Engineer: How does an antibody grip a surface that mixes acidic side chains, a lysine, exposed backbone and small hydrophobic patches? This site is on the rhodanese domain of tRNA sulfurtransferase from Edwardsiella ictaluri.

Target: LAEGDVVLDIRAPDEQEAKPLQLADSEVICLPFYKLANAFGDLDQVRRYVLYCDRGVMSRLQALYLREQGYDNVRVYRP

Starting antibody Fv: VH: EVKLVESGPELKKPGETVKISCKASGFTFTNFDINWVKQAPGKGLKWMGWIYAGNGITTYADDFKGRFAFSLETSASTAYLQINNLKNEDTATYFCARINVNSQSFAYWGQGTTLTVSS VL: DIVMTQAPATLSVTPGDRVSLSCRASQSVGKKLYWYQQKSHESPRLLLKYASILESGIPSRFSGSGSGSDFTLTINSVEPEDVGMYYCQNPRFEKYTFGGGTKLEIK

Analyst: Polar groups need partners to replace the water they lose, while hydrophobic patches need close packing. Every structure and effect here comes from computer prediction, with nothing measured. Numbering runs sequentially along each chain.

Engineer: The first candidate takes heavy-chain phenylalanine 32 to leucine, aspartate 33 to proline and asparagine 102 to aspartate. On the target, Phe32 packs against Asp42, Asp33 pairs with Lys35, and Asn102 hydrogen-bonds to the backbone of Asp42 and Asp44.

Analyst: Predicted binding is far weaker, and no reliable pose emerges. Proline cannot form the salt bridge, and aspartate brings negative charge to an acidic patch. Either could contribute.

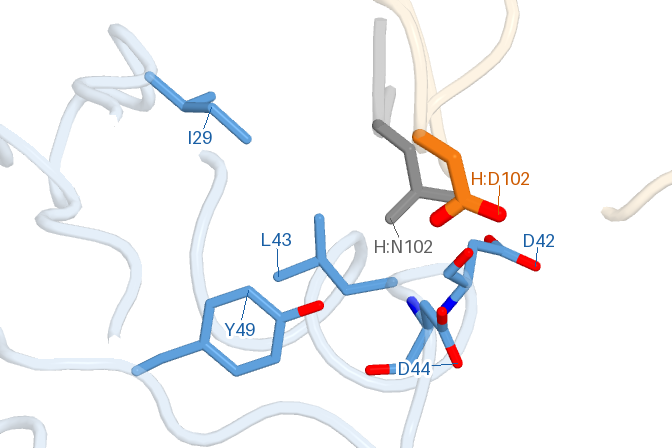
Heavy-chain asparagine 102 to aspartate, overlaid on the earlier pose near target Asp42 and Asp44, with the old side chain gray, the new orange and target residues blue. These views use one predicted model apiece and draw its polar contacts as dashes; the text goes by what most predictions agree on, which may be fewer bonds.

Engineer: What about heavy-chain aspartate 33 to glutamate and valine 101 to leucine, with light-chain lysine 32 to tyrosine? These touch, respectively, target Lys35, Asp42 and Leu43, and the Val28 backbone.

Analyst: Predicted binding is stronger, making this the running best. Glu33 keeps the salt bridge and adds packing on target Lys35, Leu101 rests on target Ala39, and Tyr32 keeps the backbone bond. Light-chain Arg92 also gains a bond to the target's Leu21 backbone. The longer heavy-chain side chains may fit better, but no mutation is isolated.

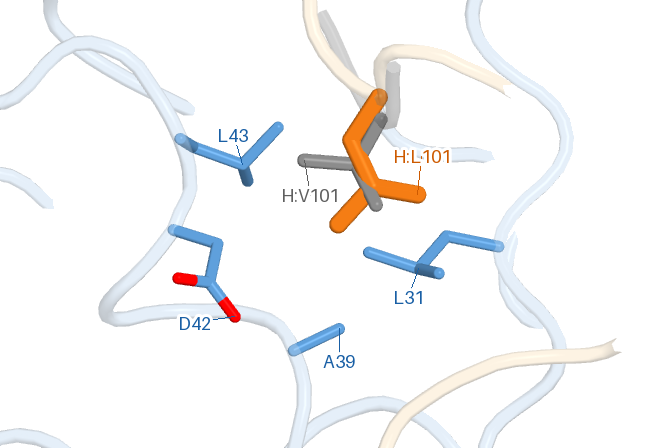
Heavy-chain valine 101 to leucine among target Leu31, Ala39, Asp42 and Leu43.

Engineer: And heavy-chain phenylalanine 32 to tyrosine alone, where the ring lies against target Asp42?

Analyst: This gives stronger predicted binding and is carried forward. The ring still packs, and tyrosine adds a hydrogen bond to Asp42. Its hydroxyl suits a carboxylate, which probably explains the gain.

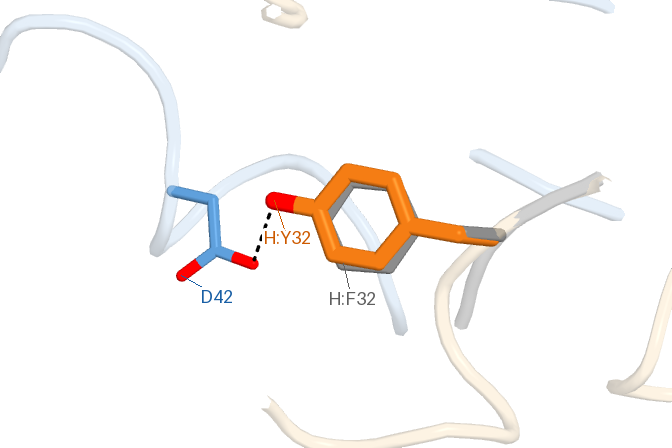
Heavy-chain phenylalanine 32 to tyrosine beside target Asp42.

Engineer: Next come heavy-chain asparagine 55 to glutamine, and light-chain glutamate 94 to methionine and lysine 95 to arginine. Asn55 grazes target Tyr34. Glu94 packs on target Pro13, Cys30 and Pro32 and pairs with Lys35, while Lys95 pairs with target Asp14 and Glu17.

Analyst: Predicted binding strengthens, and all three join the running best. Yet those salt bridges vanish. Met94 packs on target Cys30 and Pro32, while Gln55 and Arg95 only brush the target. Methionine may suit that nonpolar patch better than a carboxylate does, though the credit cannot be separated.

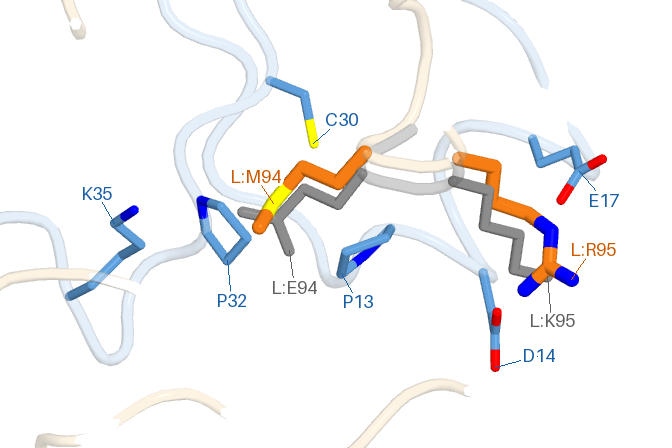
Light-chain glutamate 94 to methionine and lysine 95 to arginine, near target Glu17, Cys30, Pro32 and Lys35.

Engineer: Suppose we take light-chain tyrosine 32 to tryptophan, arginine 92 to histidine and phenylalanine 93 to arginine. Tyr32 now just skims target Ser26 and Val28, Arg92 bonds to the target's Leu21 backbone, and Phe93 packs on target Gln16, Glu17 and Pro20.

Analyst: The result is much weaker predicted binding, in a different pose. Trp32 meets target Asp44 and Val46, His92 meets Gln45, and Arg93 meets Gln45 and Tyr71. The replaced residues may have helped set the original orientation.

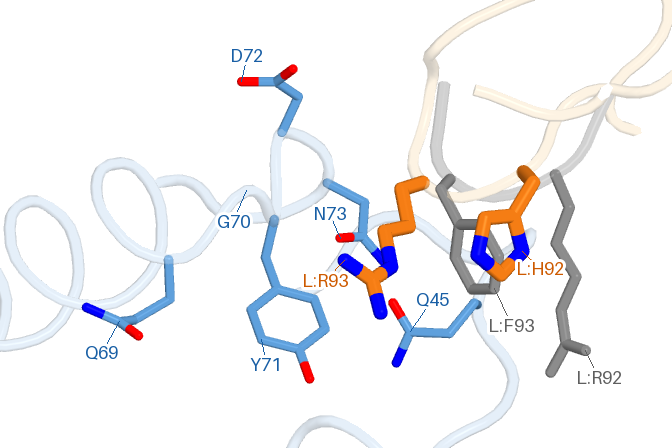
Light-chain phenylalanine 93 to arginine and arginine 92 to histidine near target Gln45 and Tyr71, with the earlier binder overlaid on the new pose.

Engineer: How about heavy-chain asparagine 31 to serine, glutamine 55 to tyrosine and leucine 101 to valine? Asn31 packs on target Asn38 and bonds to its backbone, Gln55 grazes target Tyr34, and Leu101 touches target Ala39.

Analyst: Predicted binding is far weaker, with no dependable pose. Serine may be too short, or tyrosine too bulky. The starting design docks with Val101, so valine alone is a doubtful explanation.

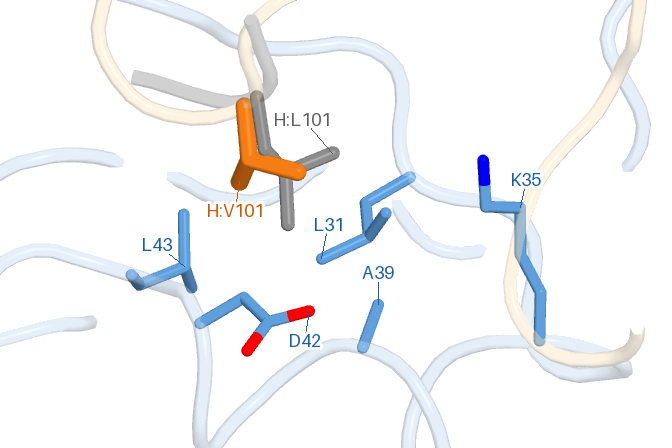
Heavy-chain leucine 101 to valine, overlaid on the earlier pose near target Ala39 and Leu43.

Engineer: What does light-chain phenylalanine 93 to serine do to the ring's contact with target Gln16, Glu17 and Pro20?

Analyst: It weakens predicted binding. Serine still touches Gln16 and Glu17 and gains a hydrogen bond to the Glu17 backbone, but loses Pro20. Heavy-chain Gln104 also bonds to the target's Cys30 backbone. Aromatic rings pack well against proline, and the new bonds apparently cannot compensate.

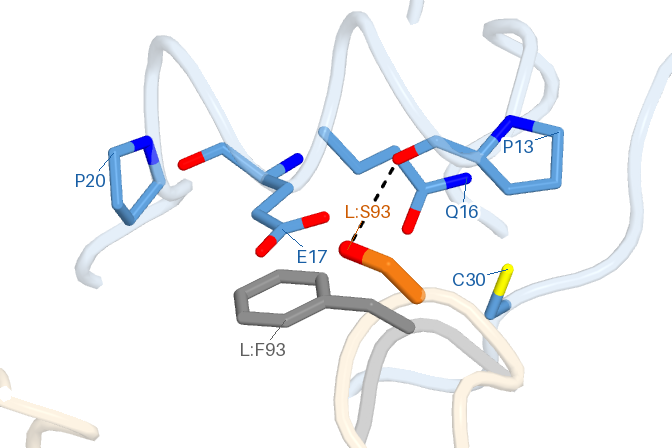
Light-chain phenylalanine 93 to serine beside target Gln16, Glu17 and Pro20.

Engineer: Consider heavy-chain glutamine 55 to tryptophan, leucine 101 to valine and asparagine 102 to proline. Gln55 borders target Tyr34, Leu101 touches target Ala39, and Asn102 bonds to the target's Asp42 and Asp44 backbone.

Analyst: Binding is predicted to be much weaker, and the pose is unresolved. Proline has no hydrogen-bond donor and constrains the loop, making it a plausible cause among the three.

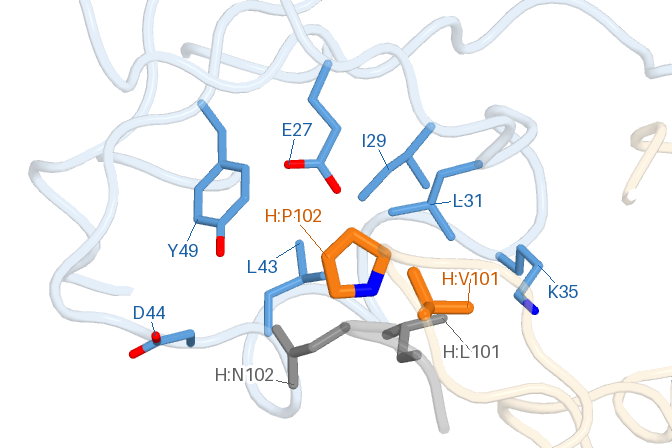
Heavy-chain asparagine 102 to proline and leucine 101 to valine, overlaid on the earlier pose near target Leu43 and Asp44.

Engineer: And light-chain lysine 31 to tyrosine, tyrosine 50 to asparagine and phenylalanine 93 to glutamate? On the target, Lys31 bonds to the Ser26 backbone, Tyr50 bonds to and packs on Glu27, and Phe93 covers Gln16, Glu17 and Pro20.

Analyst: Far weaker binding is predicted. Tyr31 and Asn50 make no lasting contact, and Glu93 touches only target Gln16 and Glu17. Lost hydrogen bonds, lost proline packing and an acid beside an acid probably add up.

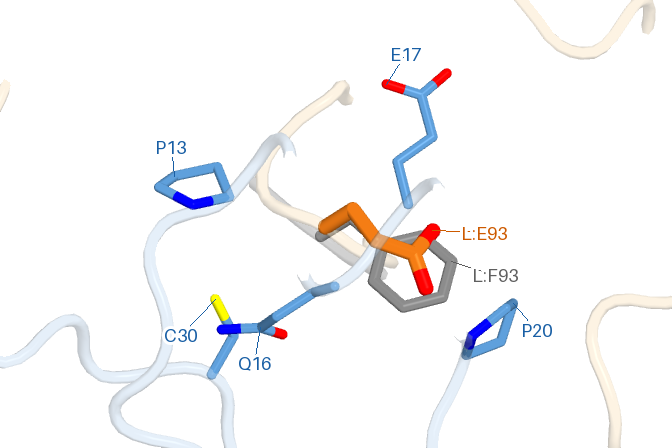
Light-chain phenylalanine 93 to glutamate near target Gln16, Glu17 and Pro20.

Engineer: Another candidate has heavy-chain isoleucine 57 to valine, with light-chain tyrosine 32 to aspartate and arginine 92 to lysine. Ile57 packs on target Tyr34, Tyr32 skims target Ser26 and Val28, and Arg92 bonds to the target's Leu21 backbone.

Analyst: Predicted binding is weaker. None of the replacements holds a steady contact. All are shorter, so reach may matter even where hydrophobicity or charge is conserved.

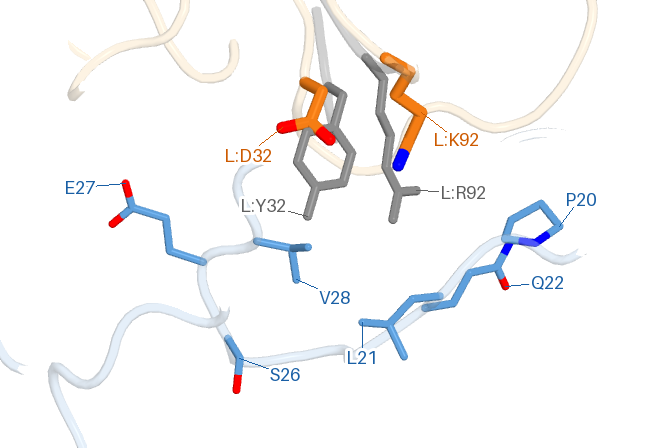
Light-chain arginine 92 to lysine and tyrosine 32 to aspartate near target Leu21, Ser26 and Val28.

Engineer: What follows from heavy-chain asparagine 31 to aspartate, tyrosine 32 to arginine and leucine 101 to phenylalanine? They currently contact target Asn38, Asp42 and Ala39, respectively.

Analyst: Much weaker predicted binding. Arg32 forms a salt bridge with target Asp42, and Phe101 still packs on Ala39. However, Asp31 loses the backbone bond to Asn38 and sits near the like-charged Asp42, which may outweigh the new pairing.

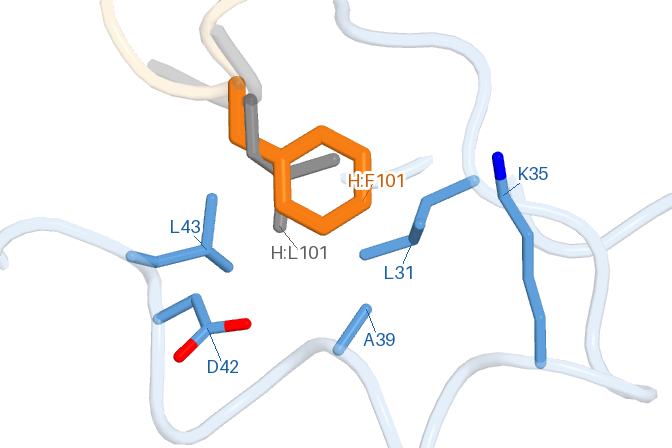
Heavy-chain leucine 101 to phenylalanine among target Leu31, Ala39, Asp42 and Leu43.

Engineer: Take heavy-chain tyrosine 32 to phenylalanine, glutamate 33 to aspartate and leucine 101 to isoleucine. Their target partners are Asp42, Lys35 and Ala39.

Analyst: Predicted binding is about unchanged, so the running best stays. Phe32 loses the hydrogen bond, Asp33 keeps the salt bridge, and Ile101 spreads across target Leu31, Ala39, Asp42 and Leu43. Heavy-chain Gln55 gains a bond to the target's Tyr34 backbone. These gains may offset the missing hydroxyl.

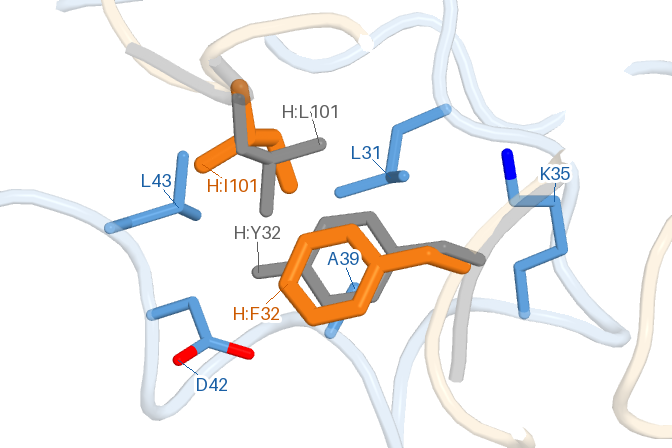
Heavy-chain leucine 101 to isoleucine and tyrosine 32 to phenylalanine near target Leu31, Ala39, Asp42 and Leu43.

Engineer: What about heavy-chain tryptophan 50 to valine? The ring only grazes target Tyr34.

Analyst: Predicted binding comes out weaker. Valine makes no stable target contact. So small a contact loss hardly explains the result; perhaps tryptophan supports the neighbouring loops.

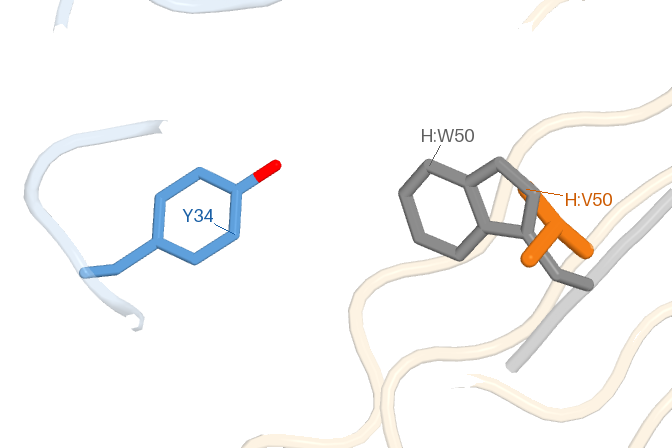
Heavy-chain tryptophan 50 to valine near target Tyr34.

Engineer: Now heavy-chain tyrosine 52 to phenylalanine and leucine 101 to glycine, with light-chain tyrosine 50 to glutamate. On the target, Tyr52 packs on Tyr34 and Lys35 and bonds to Asn38, Leu101 touches Ala39, and Tyr50 bonds to Glu27.

Analyst: Predicted binding is far weaker, without a trustworthy pose. A hydroxyl and a hydrophobic side chain disappear, and glutamate would face target Glu27. Any of these could be responsible.

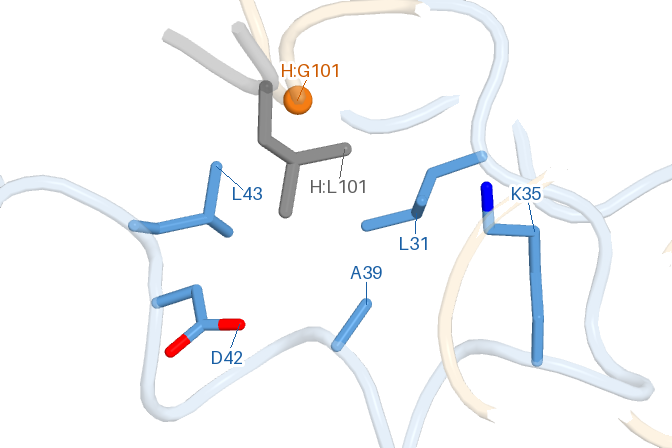
Heavy-chain leucine 101 to glycine, overlaid on the earlier pose near target Ala39 and Leu43.

Engineer: And heavy-chain leucine 101 to methionine and asparagine 102 to glycine, with light-chain tyrosine 32 to histidine? On the target, Leu101 touches Ala39, Asn102 holds the Asp42 and Asp44 backbone, and Tyr32 skims Ser26 and Val28.

Analyst: The prediction is much weaker binding, with no settled pose. Glycine removes the amide and may loosen the loop. Every candidate replacing heavy-chain Asn102 fares this way, though always alongside other mutations.

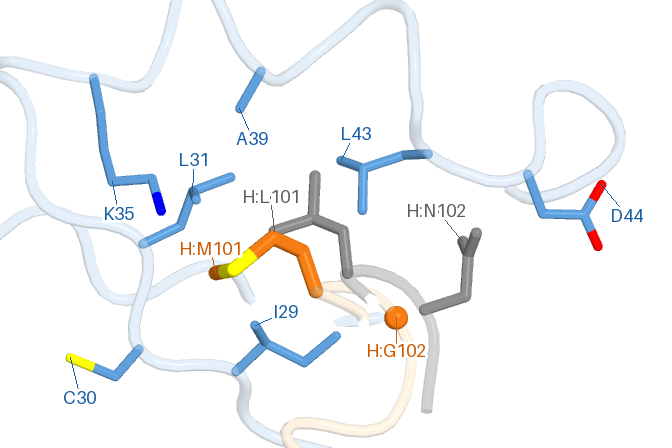
Heavy-chain leucine 101 to methionine and asparagine 102 to glycine, overlaid on the earlier pose near target Ala39, Leu43 and Asp44.

Engineer: Which design is best overall?

Analyst: The fourth candidate, carrying heavy-chain Tyr32, Glu33, Gln55 and Leu101, and light-chain Tyr32, Met94 and Arg95. Its predicted binding is far stronger than the starting design's, with moderate confidence in the interface.

Final design: VH: EVKLVESGPELKKPGETVKISCKASGFTFTNYEINWVKQAPGKGLKWMGWIYAGQGITTYADDFKGRFAFSLETSASTAYLQINNLKNEDTATYFCARINLNSQSFAYWGQGTTLTVSS VL: DIVMTQAPATLSVTPGDRVSLSCRASQSVGKYLYWYQQKSHESPRLLLKYASILESGIPSRFSGSGSGSDFTLTINSVEPEDVGMYYCQNPRFMRYTFGGGTKLEIK

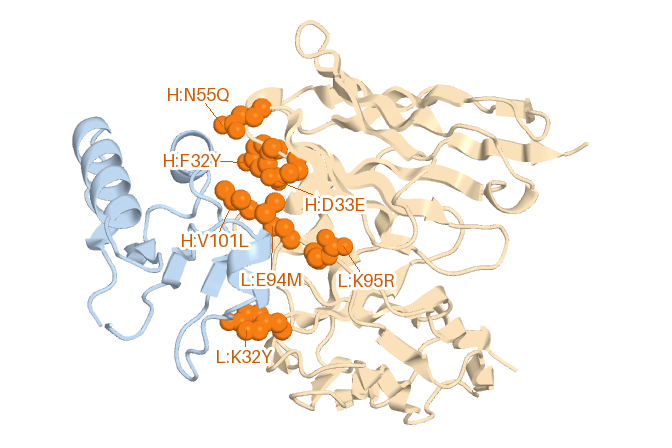
The final complex, with the target pale blue, the binder pale orange and side chains differing from the start as orange spheres.

Engineer: So what does this target want?

Analyst: On the heavy chain, the predictions favor tyrosine at 32 for target Asp42, an acid at 33 for target Lys35, and leucine or isoleucine at 101 for target Ala39. They favor keeping Trp50, Tyr52, Ile57 and the neutral amides Asn31 and Asn102, which bond to target backbone.

On the light chain, they favor Phe93 against target Pro20, Met94 over target Cys30 and Pro32, Tyr50 for target Glu27, and Lys31 and Arg92 reaching target backbone. Single mutations support only heavy-chain Tyr32 and Trp50 and light-chain Phe93; the rest is inferred from combinations.

The predictions disfavor acids beside target Glu17, Glu27, Asp42 or Asp44, proline or glycine at heavy-chain 101 or 102 where tried, and trading well-packed rings for small side chains.